# Mutating a minibinder against NlpE

The target was the copper resistance protein NlpE from Pasteurellaceae.

Target sequence: MKKIALVGFTAAILSACSLLPQKSVTGTYAGELPCADCEKIQAKLTLNADKTYQYDTVYFKDKKEYAYRDNGTYSWEPNKTNVIRLEKASGNLAFQVSDSHVEICDPNGNTVKSKHNYKLQKVR

Starting binder sequence: SKYKYYAKVYIKEGRIDYFFYDAETNALLGMGHPPDEVANDKELLRQYIAKIFDISPDDLDVIVDVIQ

All structures and binding outcomes here were computed rather than measured.

## Design 1: G32R

Gly32, in the binder's third strand, lay just within reach of the target's Cys35, Asp37 and Tyr59. For the G32R variant, the predicted strength of binding shrank. The arginine formed a salt bridge with Asp37, but binder Tyr18 lost its hold on that aspartate, and binder Met31 lost its backbone hydrogen bond to target Ala36. The bulky side chain probably displaced more than it supplied. The starting sequence remained the working design.

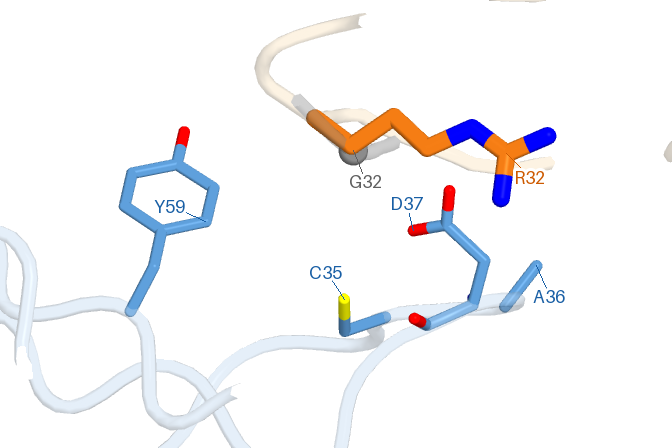
G32R, with the old residue in gray, the new one in orange and target Cys35, Ala36, Asp37 and Tyr59 in blue. These views use one predicted model apiece and draw its polar contacts as dashes; only those that persist from model to model count as bonds in the text.

## Design 2: F19Q

Phe19, in the binder's second strand, rested against target Leu93. Relative to the working design, F19Q made for a better predicted binder. The glutamine only grazed target Ser90, Gly91 and Leu93, while binder Met31 traded target Ile41 for Ile104 and binder His33 reached target Tyr66. A flexible amide may suit this partly polar target loop better than a rigid ring, though the contacts gave no clear explanation. F19Q was carried forward.

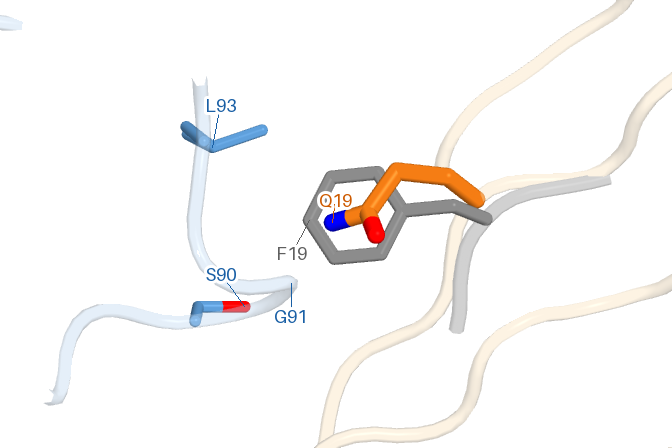
F19Q beside target Ser90, Gly91 and Leu93.

## Design 3: A27L

Ala27 sat in a binder loop, brushing target Val112 and Lys113. A27L yielded a binder expected to grip the target less firmly than the working design. The leucine leaned on Lys113 and no other contact changed, so the contacts did not explain the decline. The alanine was retained.

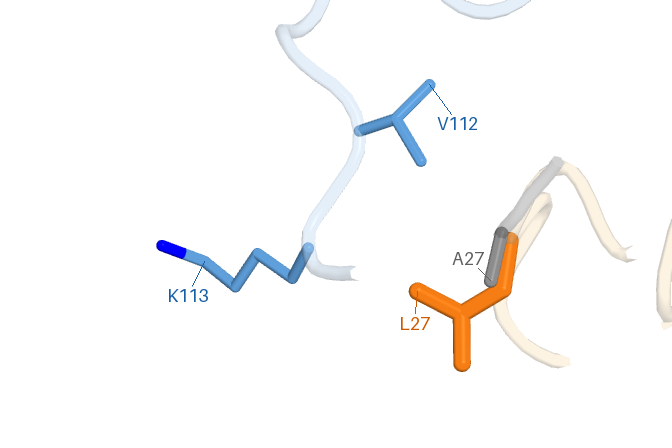
A27L with target Val112 and Lys113.

## Design 4: D17T and H33L

Asp17, in the binder's second strand, touched and hydrogen-bonded to target Tyr59. Binder His33, in a loop, lay against target Tyr59, Tyr66 and Tyr68, with a hydrogen bond to the last. In the model, the double mutant engaged the target more strongly than the working design did.

Both new side chains kept their tyrosine contacts without those hydrogen bonds, and the backbone at position 33 still bonded to target Asp37 and Lys61. This aromatic patch may prefer less polar partners, which cost less to strip of water. Neither mutation could be credited alone, and both were kept.

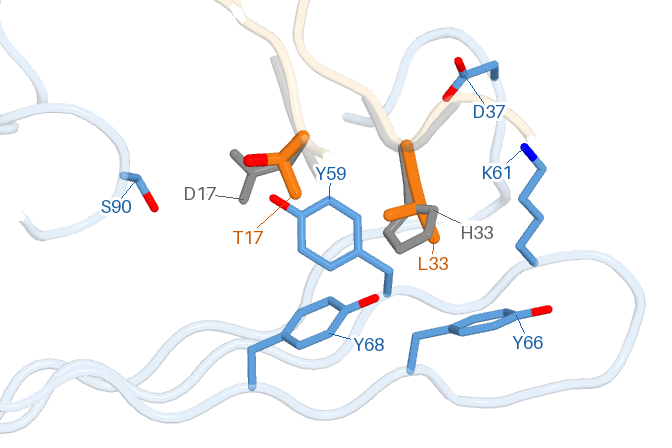
D17T and H33L among target Asp37, Tyr59, Lys61, Tyr66, Tyr68 and Ser90.

## Design 5: R15N and Y48N

Arg15, in the binder's second strand, lay along target Tyr68 and formed a salt bridge with target Asp70. Tyr48, in the binder's helix, touched and hydrogen-bonded to target Asp37. Per the model, the two mutations probably lowered affinity by a large margin.

Asn15 still met Tyr68 but lost the salt bridge, and Asn48 made no lasting contact. Asparagine, short and neutral, apparently could not do either job. Links to two target carboxylates went at once, leaving their separate costs unknown. The pair was dropped.

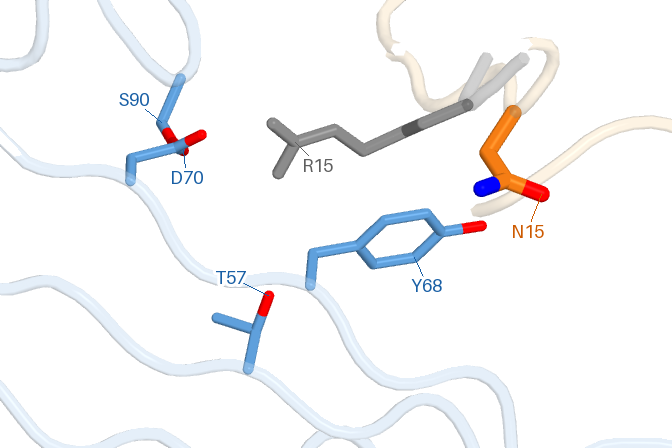
R15N with target Thr57, Tyr68, Asp70 and Ser90.

## Design 6: K8E and I67V

Lys8, in the binder's first strand, contacted target Pro107, while Ile67, near the binder's C terminus, contacted target Lys88. For K8E with I67V, the computed verdict on binding was favorable.

Val67 kept its contact, and Glu8 only skimmed target Asn92 and Pro107. Nearby, binder Lys12 gained a hydrogen bond to the Lys88 backbone, and both it and binder Arg15 settled against target Ser90. Closer seating on this target loop may have outweighed a few losses elsewhere, though which mutation brought it about was unclear. Both joined the working design.

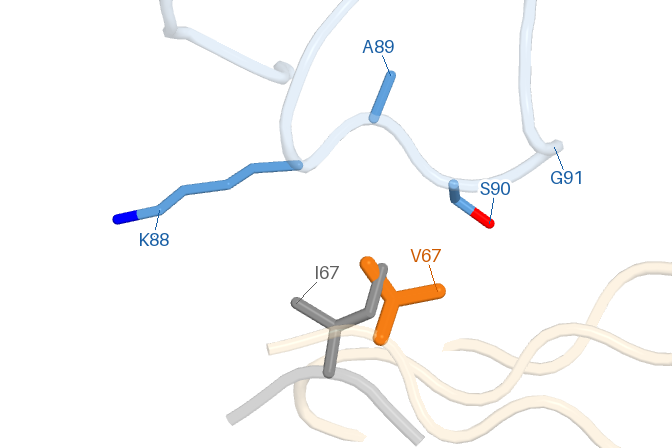
I67V beside target Lys88, Ala89, Ser90 and Gly91.

## Design 7: Y10K

Tyr10, in the binder's first strand, covered target Ser90, Gly91 and Asn92 and hydrogen-bonded to the Gly91 backbone. With Y10K, predicted binding strength fell sharply. The lysine lost that bond and the Asn92 contact, and binder Lys12 and Arg15 slipped off Ser90. Glycine leaves the main chain exposed, so a flat ring with a hydroxyl probably fitted here as a flexible, charged chain could not. Tyr10 stayed.

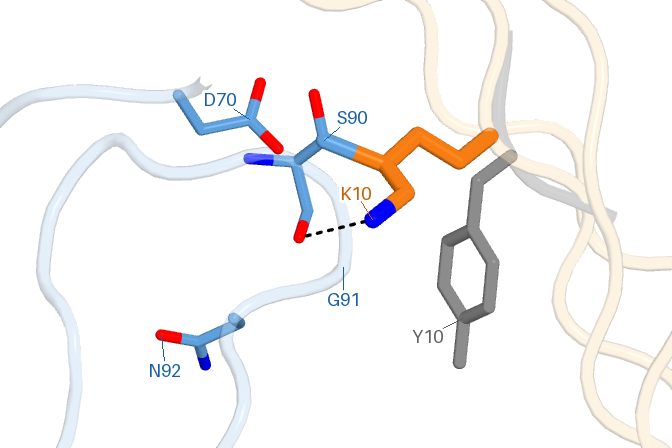
Y10K with target Asp70, Ser90, Gly91 and Asn92.

## Design 8: K12V and F53L

Lys12, in the binder's first strand, paired with target Asp70, bonded to the backbone of target Lys88 and touched target Ser90. Phe53, in the binder's helix, rested on target Ala36. Relative to the working design, these mutations made a poorer predicted binder.

Val12 merely brushed target Ala89, Leu53 had no consistent partner, and binder Ile52 came off Ala36. Either the missing charge or the reduced packing from the helix could have been responsible. Neither mutation was kept.

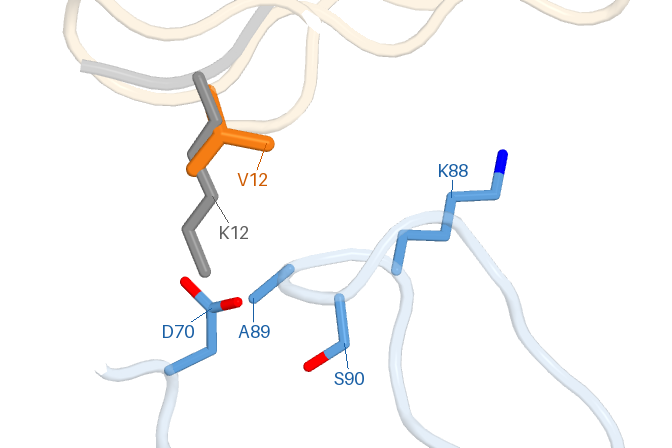
K12V with target Asp70, Lys88, Ala89 and Ser90.

## Design 9: L29K

Leu29, in the binder's third strand, hydrogen-bonded through its backbone to target His116. L29K gave a binder modelled to hold the target less firmly than the working design. The lysine made only glancing contact with target Tyr118, and the His116 bond disappeared, as did one between binder Gln19 and target Gly91. The leucine side chain may have helped position its own backbone, and it was retained.

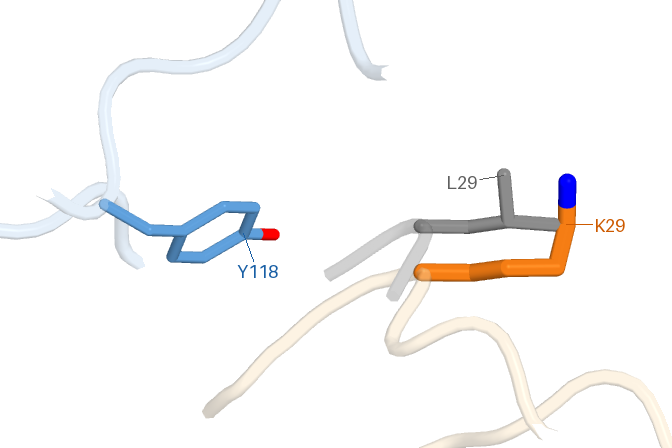
L29K near target Tyr118.

## Design 10: D36S and V38L

Asp36 and Val38 occupied a binder loop with no regular partner on the target. The variant was predicted to engage NlpE about as strongly as the working design did. Neither replacement formed a lasting contact, which probably explained the tolerance despite some reshuffling elsewhere. The working design was unchanged.

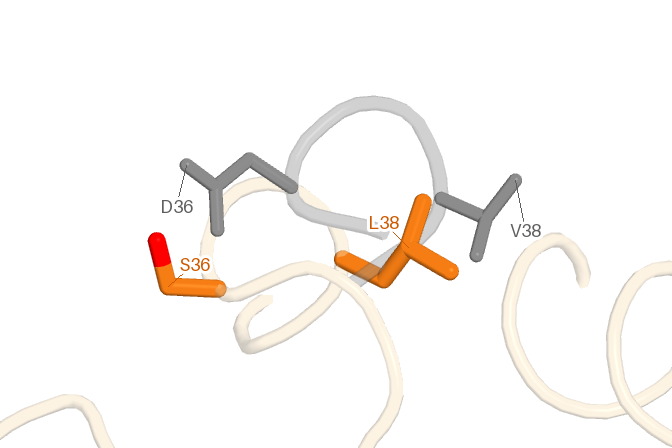
D36S and V38L on the binder, with no target residue close enough to be drawn.

## Design 11: P34A and I52V

The binder's loop residue Pro34 sat at the edge of contact with target Asp37 and Lys61, and its helix residue Ile52 pressed against target Ala36 and Asp37. According to the model, the pair probably left affinity about the same. Both smaller residues kept their predecessors' contacts, suggesting that neither the proline ring nor isoleucine's extra carbon was essential. The mutations were not adopted.

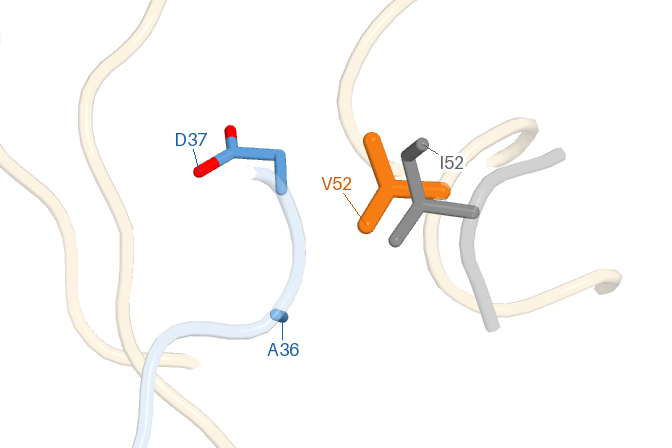
I52V, from the double mutant, against target Ala36 and Asp37.

## Design 12: K12Y

Binder Lys12, the partner of target Asp70, Lys88 and Ser90, was here mutated alone. For K12Y, the predicted verdict on binding was unfavorable. The tyrosine scarcely reached Asp70, and binder Gln19 lost its hold on target Gly91. Neither valine nor tyrosine had reproduced lysine's interactions, which pointed to a need for a long side chain with a positive tip. Lys12 stayed.

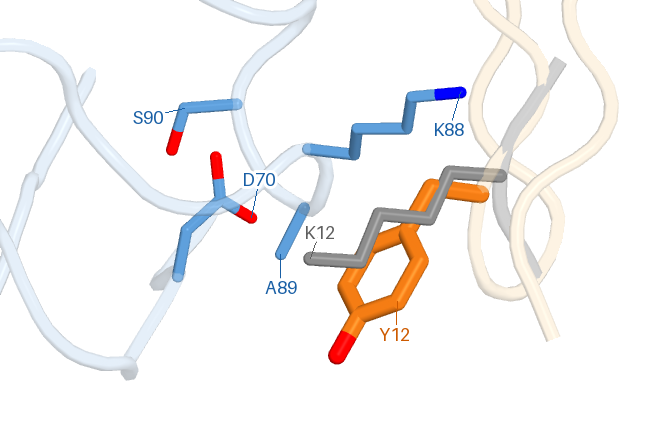
K12Y beside target Asp70, Lys88, Ala89 and Ser90.

## Design 13: I52V

Binder Ile52, lying against target Ala36 and Asp37, was shortened without the accompanying P34A. For the I52V variant, computed binding strength held about level. Valine maintained both contacts, so the smaller beta-branched side chain seemed sufficient. The working design kept its isoleucine.

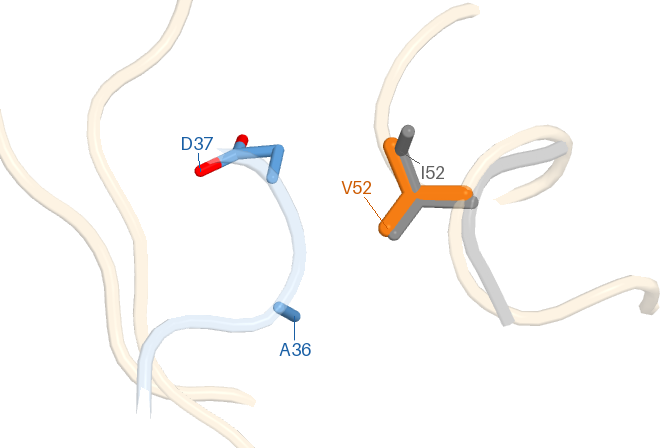
I52V with target Ala36 and Asp37.

## Design 14: D54N

Asp54, in the loop after the binder's helix, had no sustained contact with the target. Relative to the working design, D54N produced a roughly equivalent predicted binder. The asparagine likewise found no partner, so the charge here probably mattered little. The mutation was not carried forward.

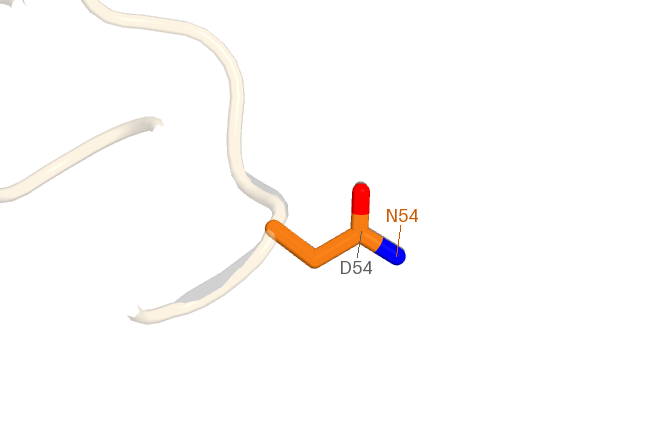
D54N on the binder, with no target residue near enough to show.

## Design 15: S56D and D65E

Neither Ser56, in a binder loop, nor Asp65, in its fourth strand, regularly met the target. S56D with D65E yielded a binder expected to grip about as firmly as the working design. Both new residues remained outside the interface, presumably too far away for the added charge and length to count. The pair was set aside.

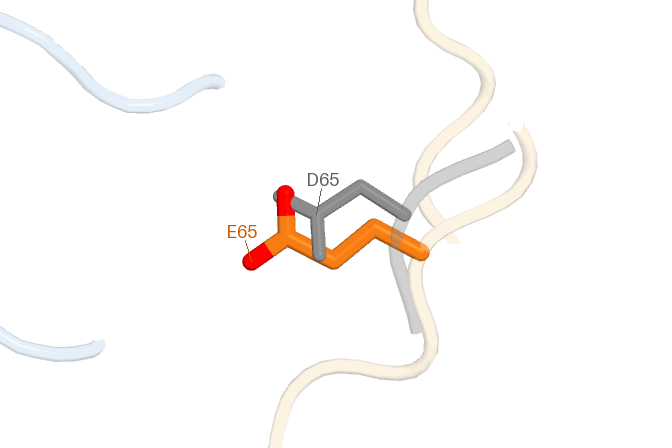
D65E on the binder, with no target residue within drawing range.

## Design 16: L33R and I52L

Binder Leu33 nestled among target Tyr59, Lys61 and Tyr66, its backbone bonded to target Asp37 and Lys61. Binder Ile52 covered target Ala36 and Asp37. The double mutant was predicted to engage the target less strongly than the working design did.

Arg33 kept the backbone bonds and added a hydrogen bond to target Tyr68, and Leu52 preserved the isoleucine's contacts. However, the packing against Lys61 was lost, and binder Lys12 and Arg15 left target Ser90. Arginine may have sat poorly beside the positive Lys61, but a cost from I52L could not be excluded. Both were dropped.

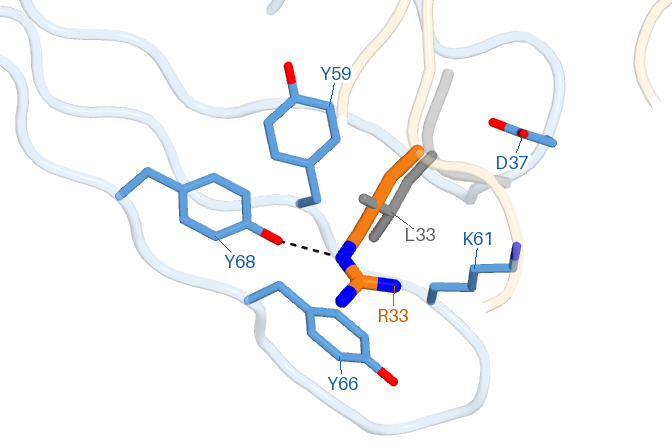
L33R among target Asp37, Tyr59, Lys61, Tyr66 and Tyr68.

## Design 17: T17P and P34A

Thr17, in the binder's second strand, touched target Tyr59 and hydrogen-bonded to target Ser90, while binder Pro34 grazed target Asp37 and Lys61. Per the model, T17P with P34A probably lowered affinity.

Pro17 touched Ser90 without the hydrogen bond and left Tyr59, and binder Gln19 separated from target Gly91. Ala34 remained peripheral. Since P34A had been tolerated alongside I52V, T17P was the likelier cause: proline lacks both threonine's hydroxyl and the backbone NH used in strand pairing. Neither mutation was kept.

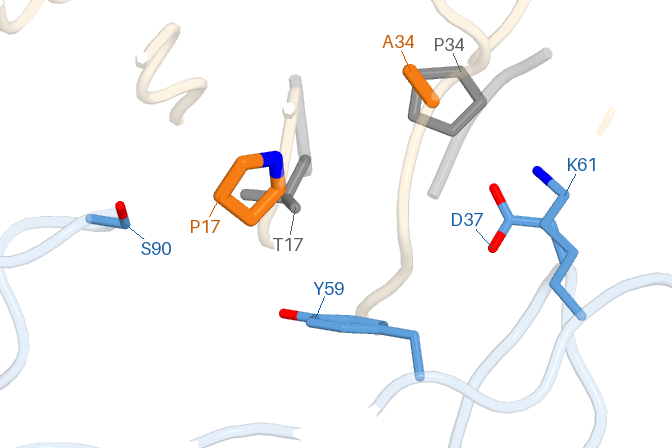
T17P and P34A with target Asp37, Tyr59, Lys61 and Ser90.

## What NlpE wants from a binder

Design 6 was the best overall, carrying K8E, D17T, F19Q, H33L and I67V. It was predicted to bind far better than the starting sequence, and its interface was modelled with confidence.

Final binder sequence: SKYKYYAEVYIKEGRITYQFYDAETNALLGMGLPPDEVANDKELLRQYIAKIFDISPDDLDVIVDVVQ

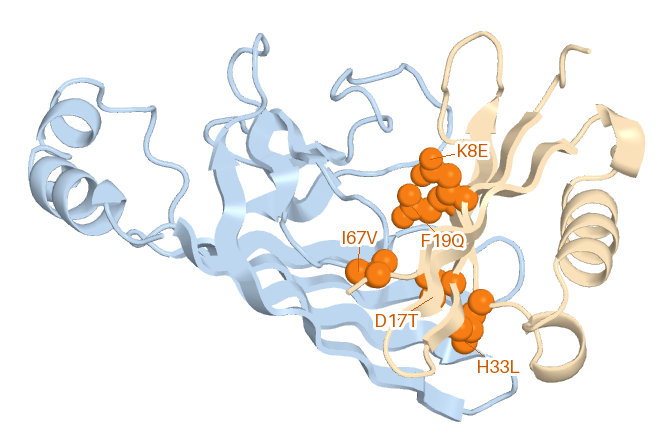
The final complex, with the target in pale blue, the binder in pale orange and the side chains that differ from the start as orange spheres.

The predictions favored a close, partly polar fit to the target's loop from Lys88 to Asn92. On the binder, that meant a tyrosine at position 10, glutamine rather than phenylalanine at 19, and a small hydroxyl-bearing residue at 17. In the final model, Tyr10 and Gln19 bonded to the backbone of target Gly91, and Thr17 to target Ser90. Beside them, the binder's long, positive Lys12 and Arg15 paired with target Asp70. Binder Glu8 and Val67 were favored together at the edge of this site.

At the target's Tyr59 and Tyr66, the predictions favored an uncharged, hydrophobic leucine at binder position 33, a preference seen only in paired mutations. Target Asp37 took hydrogen bonds from binder Tyr18 and Tyr48, while target Ala36 met the backbone of binder Met31, the ring of Phe53 and either isoleucine or valine at 52. Binder Tyr21, Asn26, Leu28 and Leu29 completed the interface along the target's loop from Asp106 to Tyr118.

The predictions argued against lysine at binder positions 10 or 29, arginine in place of Gly32, leucine at 27, and probably proline at 17. Mutations outside the interface, at 36, 38, 54, 56 and 65, made little predicted difference. Designs fared best in the model when they kept the existing partners of the target's two aspartates and its exposed backbone, and even a new salt bridge did not make up for displacing them.